Q: What is the target, and where does the binder sit?

A: The target is SufU from Microbacteriaceae, a sulfur transfer protein in Fe-S cluster assembly. The binder, a nanobody, is modelled against a largely helical surface rich in acidic residues. All structures and binding effects described here are predicted, not measured.

Q: Here are the sequences, each numbered consecutively rather than by an antibody scheme.

Target: MSHELDDLYQQLILEHSRRPMGKGELDAPEGSITASHHEYNPSCGDELTLSIAANPETGELTDLKWEGQGCSISMASASILSQLFKEEGGFTLEEAETRIAAFREMIQSRGTIEPDEDLLGDAVALRGVSQFVMRVKCAMLGWVALEADLRHVRAALVRE

Starting nanobody: QVQLVESGGGLVQAGGSLRLSCAASGSGFIYARMGWYRQAPGKQRELVAAITPLGWTEYADSVKGRFTISRDNAKNTVYLQMNSLKPGDTAVYYCNLRLPRRRGARDYWGQGTQVTVSS

The two are predicted to dock like this:
């Protein structure tokens, strides 16, 4: 990876940590399925809560918000997830699952996987984190919280 | 580019069991929705079972409790365990790999494997 590309990725991470996207309160229309999940990294004390609103008939996600504090990696990762959500105009459940799986593959790869930029967008900037075992959990916090929220939404759709 | 190769089909008596396998080539398997569809003569292709990247499963009502879909990400392989087979399960079974893209989903299909259940 060239020095210019590495510099761009570092600047992207820094900007997202300073001016995070999607940080705030959930906007859930009446009747929406909502889910919220708190994640905490005991190694560094990073934490966040990520919340989603979903269409009660289809499960399509209509809003995604988070609150938390921690290192620049965990905050930037949650912000980049929110950016991707906004750029796609929301996610279906399958679209969210695919992106979580793709991000997990990238971040756990120790640099051996070429990330799918079509699926991950700016999240590919976090590829280098995969080489630092202690930082992988930081990068995953928001994505793991989203995964837990998706379980709730799917369960709610089956029941009613 | 993704290629899918099904195996495990054949002739079996009613009440018997078969296990279908589908091996995928390429790097996209672990974040794809994998599915098994079937098509009997004169009928439309129908979903039998699907498994999402995060492991949630879906089954047609006609196979619930009898069929089990699973995946082995290390082998890029999805399986369909078919128990308590009935003559009505006779069909060509197709493996499906579905990847969401920014411009919609991409579906890849295998060539199919015949399952015939005799009474």
């Amino acid at each position: 990876m060239s020095h210019e590309l590495d510099d761009l990725y570092q600047q992207l991470i820094l900007e997202h940590s300073r001016r995070p996207m999607g940080k705030g309160e959930l906007d859930a229309p009446e009747g929406s399925i909502t889910a919220s999940h708190h994640e905490y990294n005991p190694s560094c004390g990073d934490e966040l809560t990520l919340s989603i609103a979903a269409n009660p008939e289809t499960g399509e996600l209509t809003d995604l918000k988070w609150e938390g504090q921690g290192c620049s990696i965990s905050m930037a990762s949650a912000s980049i997830l929110s950016q991707l959500f906004k750029e796609e105009g929301g996610f279906t459940l399958e679209e969210a699952e695919t992106r979580i799986a793709a991000f997990r593959e990238m971040i756990q790869s120790r640099g051996t996987i070429e990330p799918d930029e079509d699926l991950l967008g700016d999240a590919v900037a976090l590829r280098g984190v995969s080489q630092f075992v202690m930082r992988v959990k930081c990068a995953m916090l928001g994505w793991v919280a989203l995964e837990a929220d998706l379980r709730h939404v799917r369960a709610a759709l089956v029941r009613e | 580019q993704v290629q899918l190769v099904e195996s495990g089909g054949g002739l079996v008596q009613a009440g018997g069991s078969l296990r279908l396998s589908c091996a995928a080539s390429g790097s996209g398997f672990i974040y794809a929705r994998m599915g098994w569809y079937r098509q009997a003569p004169g009928k439309q292709r129908e979903l039998v079972a699907a498994i999402t990247p995060l492991g949630w499963t879906e089954y047609a009502d006609s196979v619930k409790g009898r069929f089990t879909i699973s995946r082995d990400n290390a082998k890029n392989t999805v399986y369909l365990q078919m128990n308590s087979l009935k003559p009505g399960d006779t069909a060509v079974y197709y493996c499906n790999l579905r990847l969401p893209r920014r411009r919609g989903a991409r579906d890849y299909w295998g060539q199919g494997t015949q399952v015939t259940v005799s009474s």

What does the mutation R33T in CDR1 do?

A: It is predicted to strengthen binding greatly, and this variant becomes the template, the design that further mutations build on. Arg33 forms a salt bridge with target Glu94. Threonine hydrogen-bonds to that glutamate instead, and binder Pro100 now packs against it too. The shorter side chain may let the surfaces settle closer.

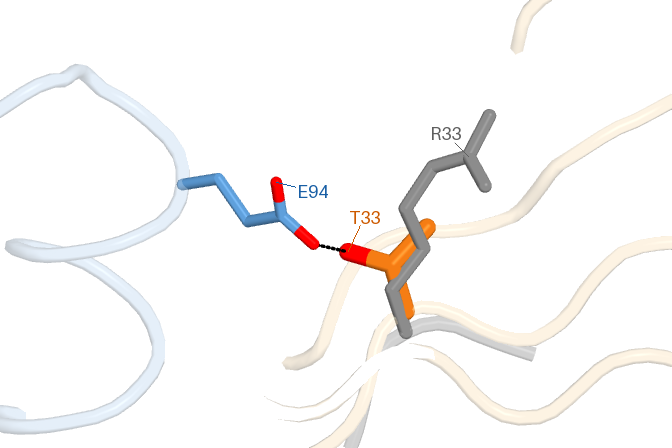
R33T beside target Glu94, with the old side chain gray, the new one orange and target residues blue. These views use one predicted model apiece and draw its polar contacts as dashes; only those that persist from model to model count as bonds in the text.

Q: What about W56S in CDR2?

A: It ranks lower, so Trp56 stays. Both side chains touch target Arg154, but serine presumably offers the long arginine much less surface than a broad ring does.

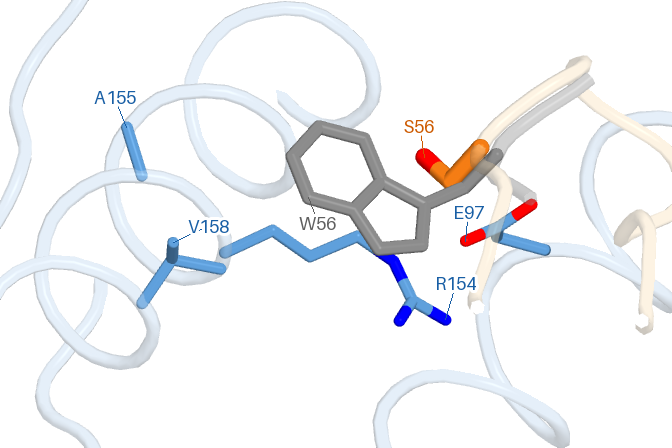
W56S with target Glu97, Arg154, Ala155 and Val158.

Q: And L99V in CDR3?

A: This variant is predicted to bind better and becomes the template. Leu99 only grazes target Thr98, whereas valine packs against target Leu119, as binder Arg101 now does too. That nonpolar contact seems to outweigh binder Arg102 losing a salt bridge to target Glu87 and a backbone hydrogen bond to Asp118.

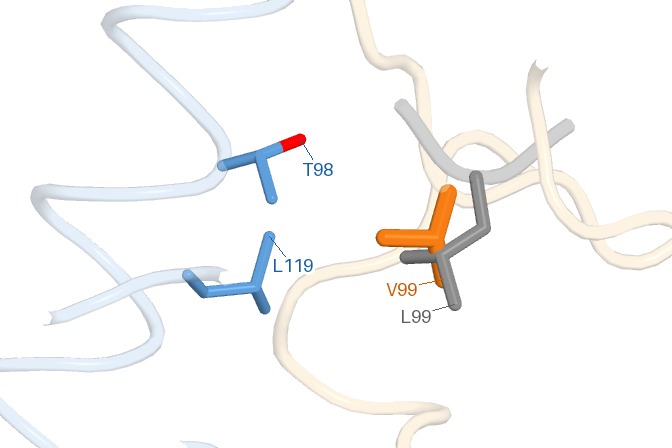
L99V with target Thr98 and Leu119.

Q: How does Y31W in CDR1 fare?

A: It is computed to be unfavorable. Tyr31 makes a backbone hydrogen bond to target Thr98 and lies against Thr98, Ala101, Ala102 and Leu119. Tryptophan keeps all this, reaches Asp116 and hydrogen-bonds to Glu105. Binder Arg101 loses its contact with Leu119, but the contacts do not clearly explain the decline.

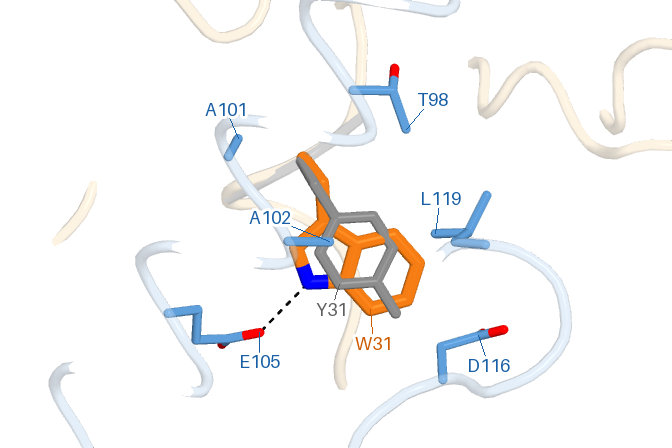
Y31W with target Thr98, Ala101, Ala102, Glu105, Asp116 and Leu119.

Q: What happens with W56D in CDR2?

A: Predicted binding is far worse. Aspartate gains a salt bridge with target Arg154 but gives up the tryptophan's packing against Arg151. A charge pair apparently cannot replace the ring, perhaps because stripping water from a carboxylate is costly.

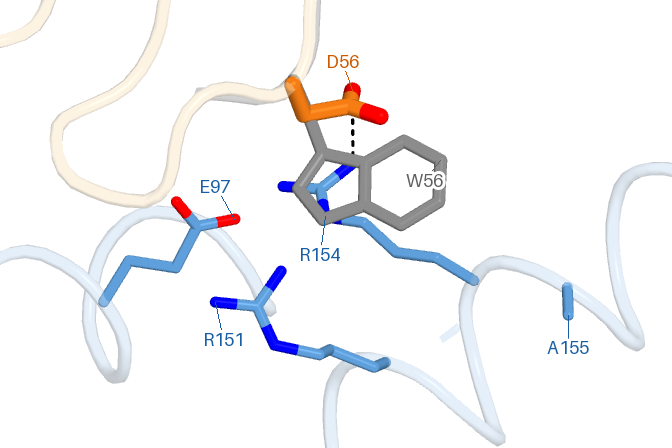
W56D with target Glu97, Arg151 and Arg154.

Q: And P53T with L54V, both in CDR2?

A: The pair ranks lower. Both positions still touch target Glu97, but the backbone hydrogen bond from position 54 disappears. Binder Thr52 also loses its hold on Glu97, and Arg101 its salt bridge to target Asp116. The loop probably sits less well, though neither mutation can be blamed alone.

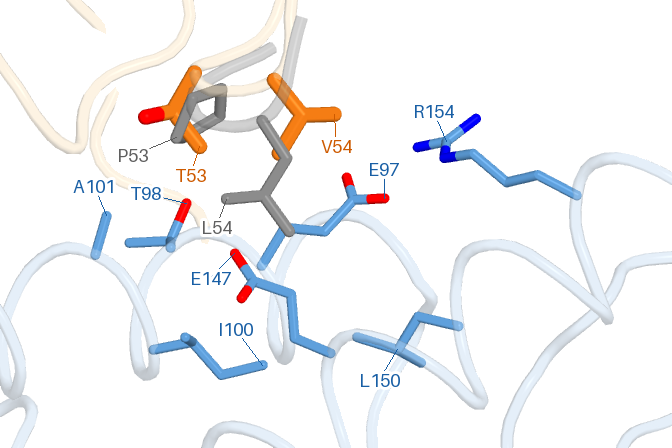
P53T and L54V with target Glu97, Ala101 and Glu147.

Q: What does R102W do in CDR3?

A: It is predicted to weaken binding. Arg102 hydrogen-bonds to the target backbone at Glu88 and Gly90, while tryptophan retains only the packing against Glu88. A flexible, positive hydrogen-bond donor seems better suited to this spot.

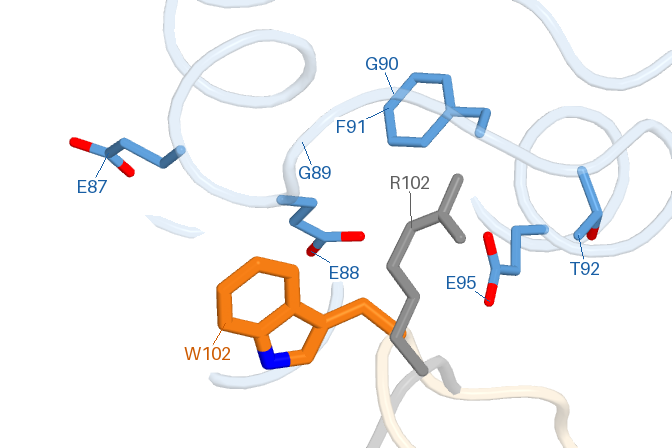
R102W with target Glu88, Gly89 and Gly90.

Q: How about V99H in the same loop?

A: It ranks far lower. Histidine merely brushes target Asp116, and neither it nor binder Arg101 packs against target Leu119. The polar ring likely fits poorly where compact, nonpolar valine sits.

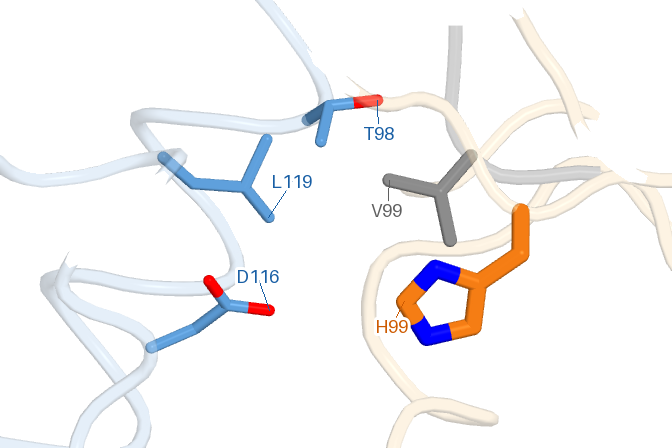
V99H with target Thr98, Asp116 and Leu119.

Q: What comes of P53D in CDR2?

A: It is computed to be strongly unfavorable. Pro53 rests against target Glu97, but the variant cannot be placed reliably, so its contacts are unknown. Repulsion between the acids and loss of proline's rigidity are both plausible causes.

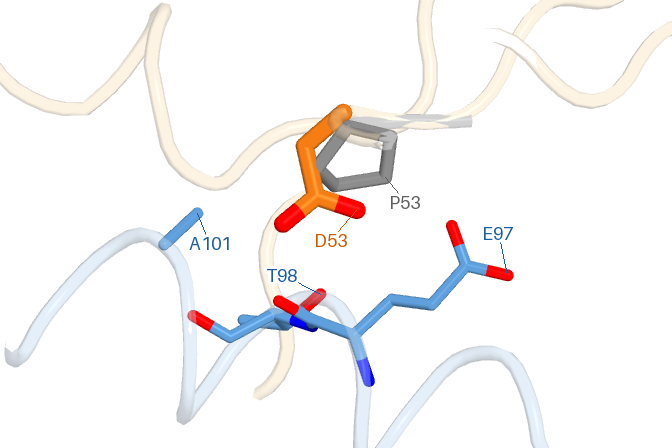
P53D laid onto the template's pose, with target Glu97, Thr98 and Ala101.

Q: And I30L in CDR1 with L54I in CDR2?

A: Together they are predicted to bind worse. Position 30 touches target Glu105 either way. Ile54 still packs against target Glu97 and Glu147 and adds Arg151, to which its backbone hydrogen bond shifts from Glu97. Binder Pro53 gains contact with target Ala101. The lost Glu97 bond may matter, but the mutations' effects cannot be separated.

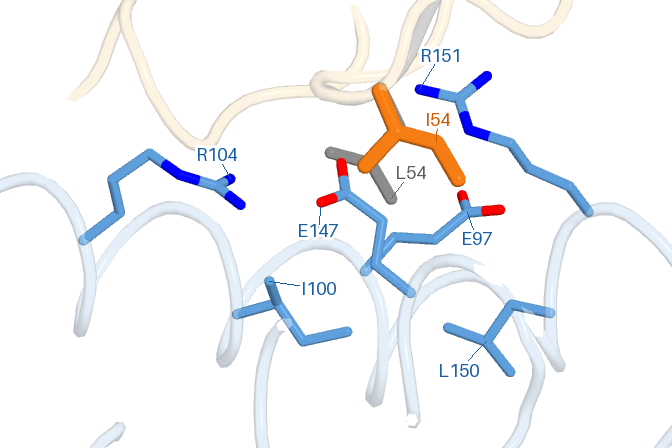
L54I with target Glu97, Glu147 and Arg151.

Q: What about Y31D in CDR1?

A: It ranks far below the template. No dependable binding pose emerges, so the reason is an inference: aspartate removes the ring that covers target Thr98, Ala101, Ala102 and Leu119, and brings negative charge to an acidic surface.

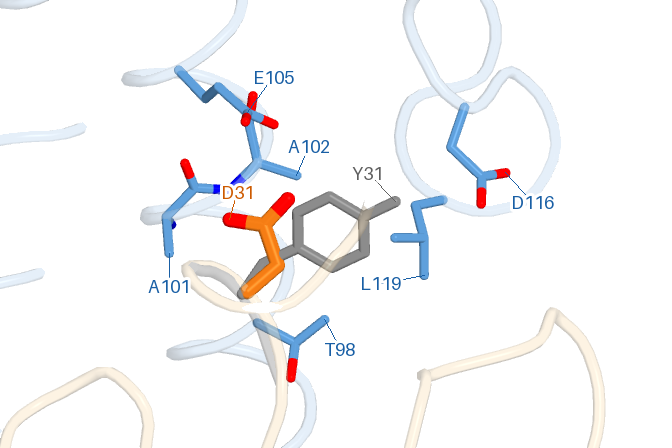
Y31D laid onto the template's pose, with target Thr98, Ala102, Glu105 and Leu119.

Q: How do Y31Q in CDR1 and P100W in CDR3 do together?

A: The combination is computed to be unfavorable. Gln31 keeps the backbone bond to target Thr98 and adds a hydrogen bond to Glu105, but stops packing against Thr98 and Ala101. Trp100 gains hydrogen bonds to target Glu94 and Arg99, yet also leaves Thr98. Binder Arg98 loses its salt bridge to Glu94, while Arg102 gains one to target Glu87. Uncovering Thr98 may cost more than the new bonds return.

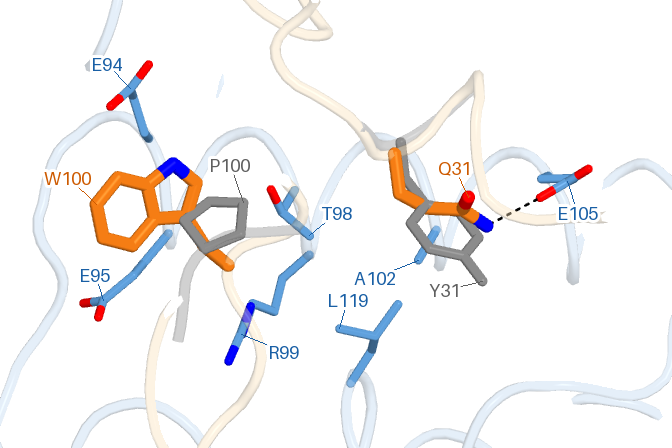
Y31Q and P100W with target Glu94, Thr98, Arg99 and Glu105.

Q: And L54E in CDR2 with V99D in CDR3?

A: This variant is predicted to bind far worse, and its placement is uncertain. In the template, Leu54 lies against target Glu97 and Glu147, and Val99 against target Leu119. Like-charge repulsion, a charge on a nonpolar patch, or both could be responsible.

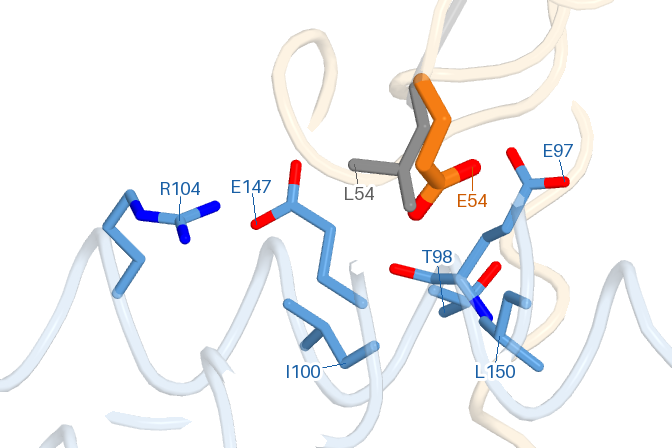
L54E laid onto the template's pose, with target Glu97, Ile100 and Glu147.

Q: What does a positive charge do, with Y31R in CDR1?

A: It is predicted to weaken binding sharply. Arginine keeps the backbone bond to target Thr98 and forms salt bridges with Glu105 and Asp116, but of the tyrosine's packing only Ala102 remains. Binder Arg101 also comes away from target Leu119. Fit appears to matter more here than complementary charge.

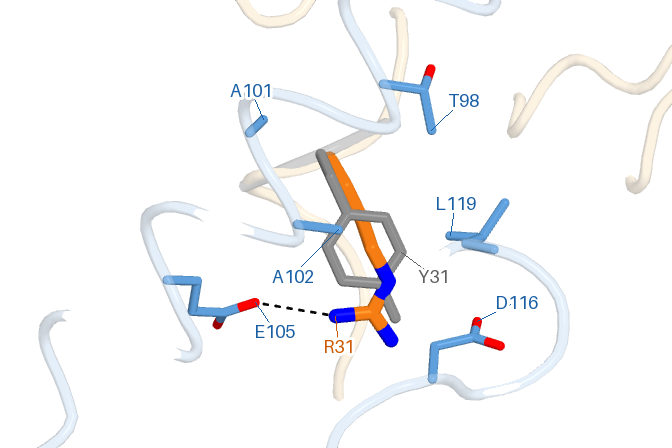
Y31R with target Thr98, Ala102, Glu105 and Asp116.

Q: What if Y31D is combined with T52S in CDR2?

A: The variant ranks far lower. Asp31 retains the backbone bond but no longer packs against target Thr98 or Ala101, and it sits near the like charge of Glu105. Ser52 keeps threonine's hydrogen bond to target Glu97 without its packing, and binder Val99 loses target Leu119. Since Y31D alone also ranks far lower, the effect of T52S is unclear.

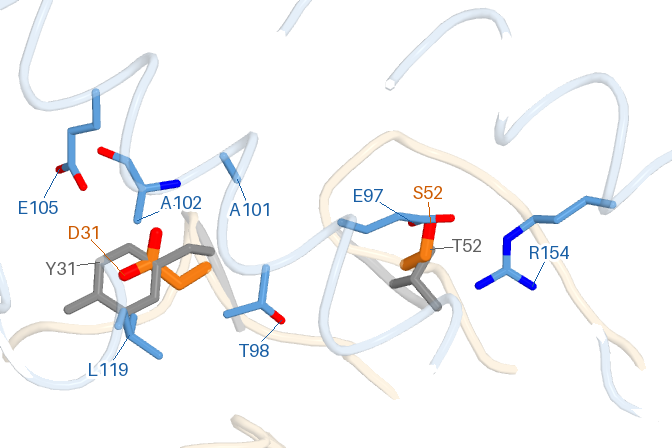
Y31D and T52S with target Glu97, Thr98, Ala102 and Glu105.

Q: How does W56Y in CDR2 compare?

A: It ranks about level, and the template keeps Trp56. Tyrosine holds on to target Arg154 and trades Arg151 for Glu97, while binder Arg101 loses contact with target Leu119. Set beside serine and aspartate, this suggests that an aromatic ring is what counts.

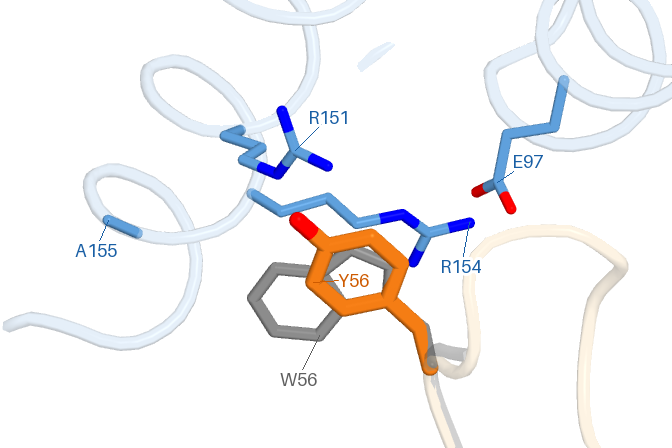
W56Y with target Glu97, Arg151 and Arg154.

Q: And I30R in CDR1 with R101N in CDR3?

A: The pair is computed to be favorable and is carried forward. Arg30 packs against target Glu105 as isoleucine does, with no salt bridge. Asn101 stays on target Leu119 but gives up the salt bridge to Asp116 and the contact with Asp118. Binder Tyr31 now hydrogen-bonds to Asp116, while binder Pro53 and Arg102 gain contacts with target Ala101 and Glu95, respectively. These indirect changes may explain the gain, which cannot be assigned to either mutation.

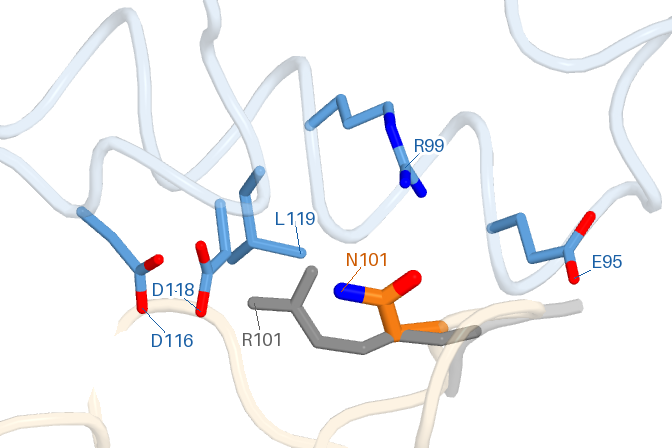
R101N with target Asp116, Asp118 and Leu119.

Q: Which design ranks highest overall?

A: The one carrying I30R, R33T, L99V and R101N. It is predicted to bind far better than the starting nanobody, and its interface is modelled with confidence.

Final nanobody: QVQLVESGGGLVQAGGSLRLSCAASGSGFRYATMGWYRQAPGKQRELVAAITPLGWTEYADSVKGRFTISRDNAKNTVYLQMNSLKPGDTAVYYCNLRVPNRRGARDYWGQGTQVTVSS

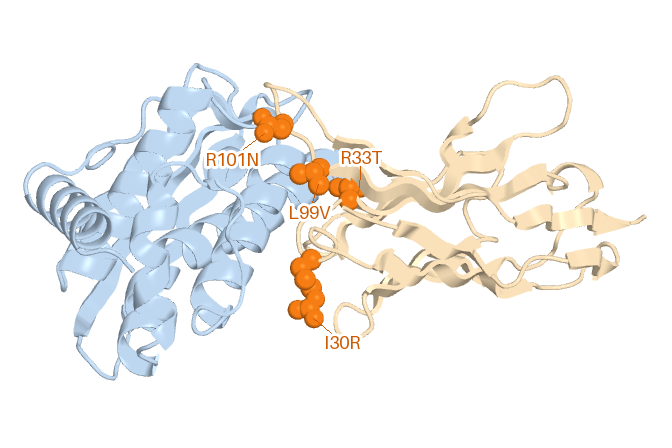
The whole final complex, with the target pale blue, the binder pale orange and the side chains of I30R, R33T, L99V and R101N as orange spheres.

Q: What does this target want from a binder?

A: The predictions favor close packing around target Thr98, Ala101, Ala102 and Leu119, supplied by tyrosine at binder position 31, compact valine at 99 and probably proline at 100. At 33, they prefer small, hydrogen-bonding threonine to arginine opposite target Glu94.

In CDR2, they favor keeping Thr52, Pro53 and Leu54 around target Glu97, with an aromatic ring at 56 against target Arg154. Arginine suits position 102, where it bonds to the target backbone from Glu88 to Gly90, and binder Arg98, Arg103 and Arg106 pair with target acids. Binder Arg30 and Asn101 are supported only as a pair.

The predictions argue against acidic residues at 31, 53 and 56, or at 54 and 99 together, and against trading a well-packed ring for salt bridges, even on so charged a surface.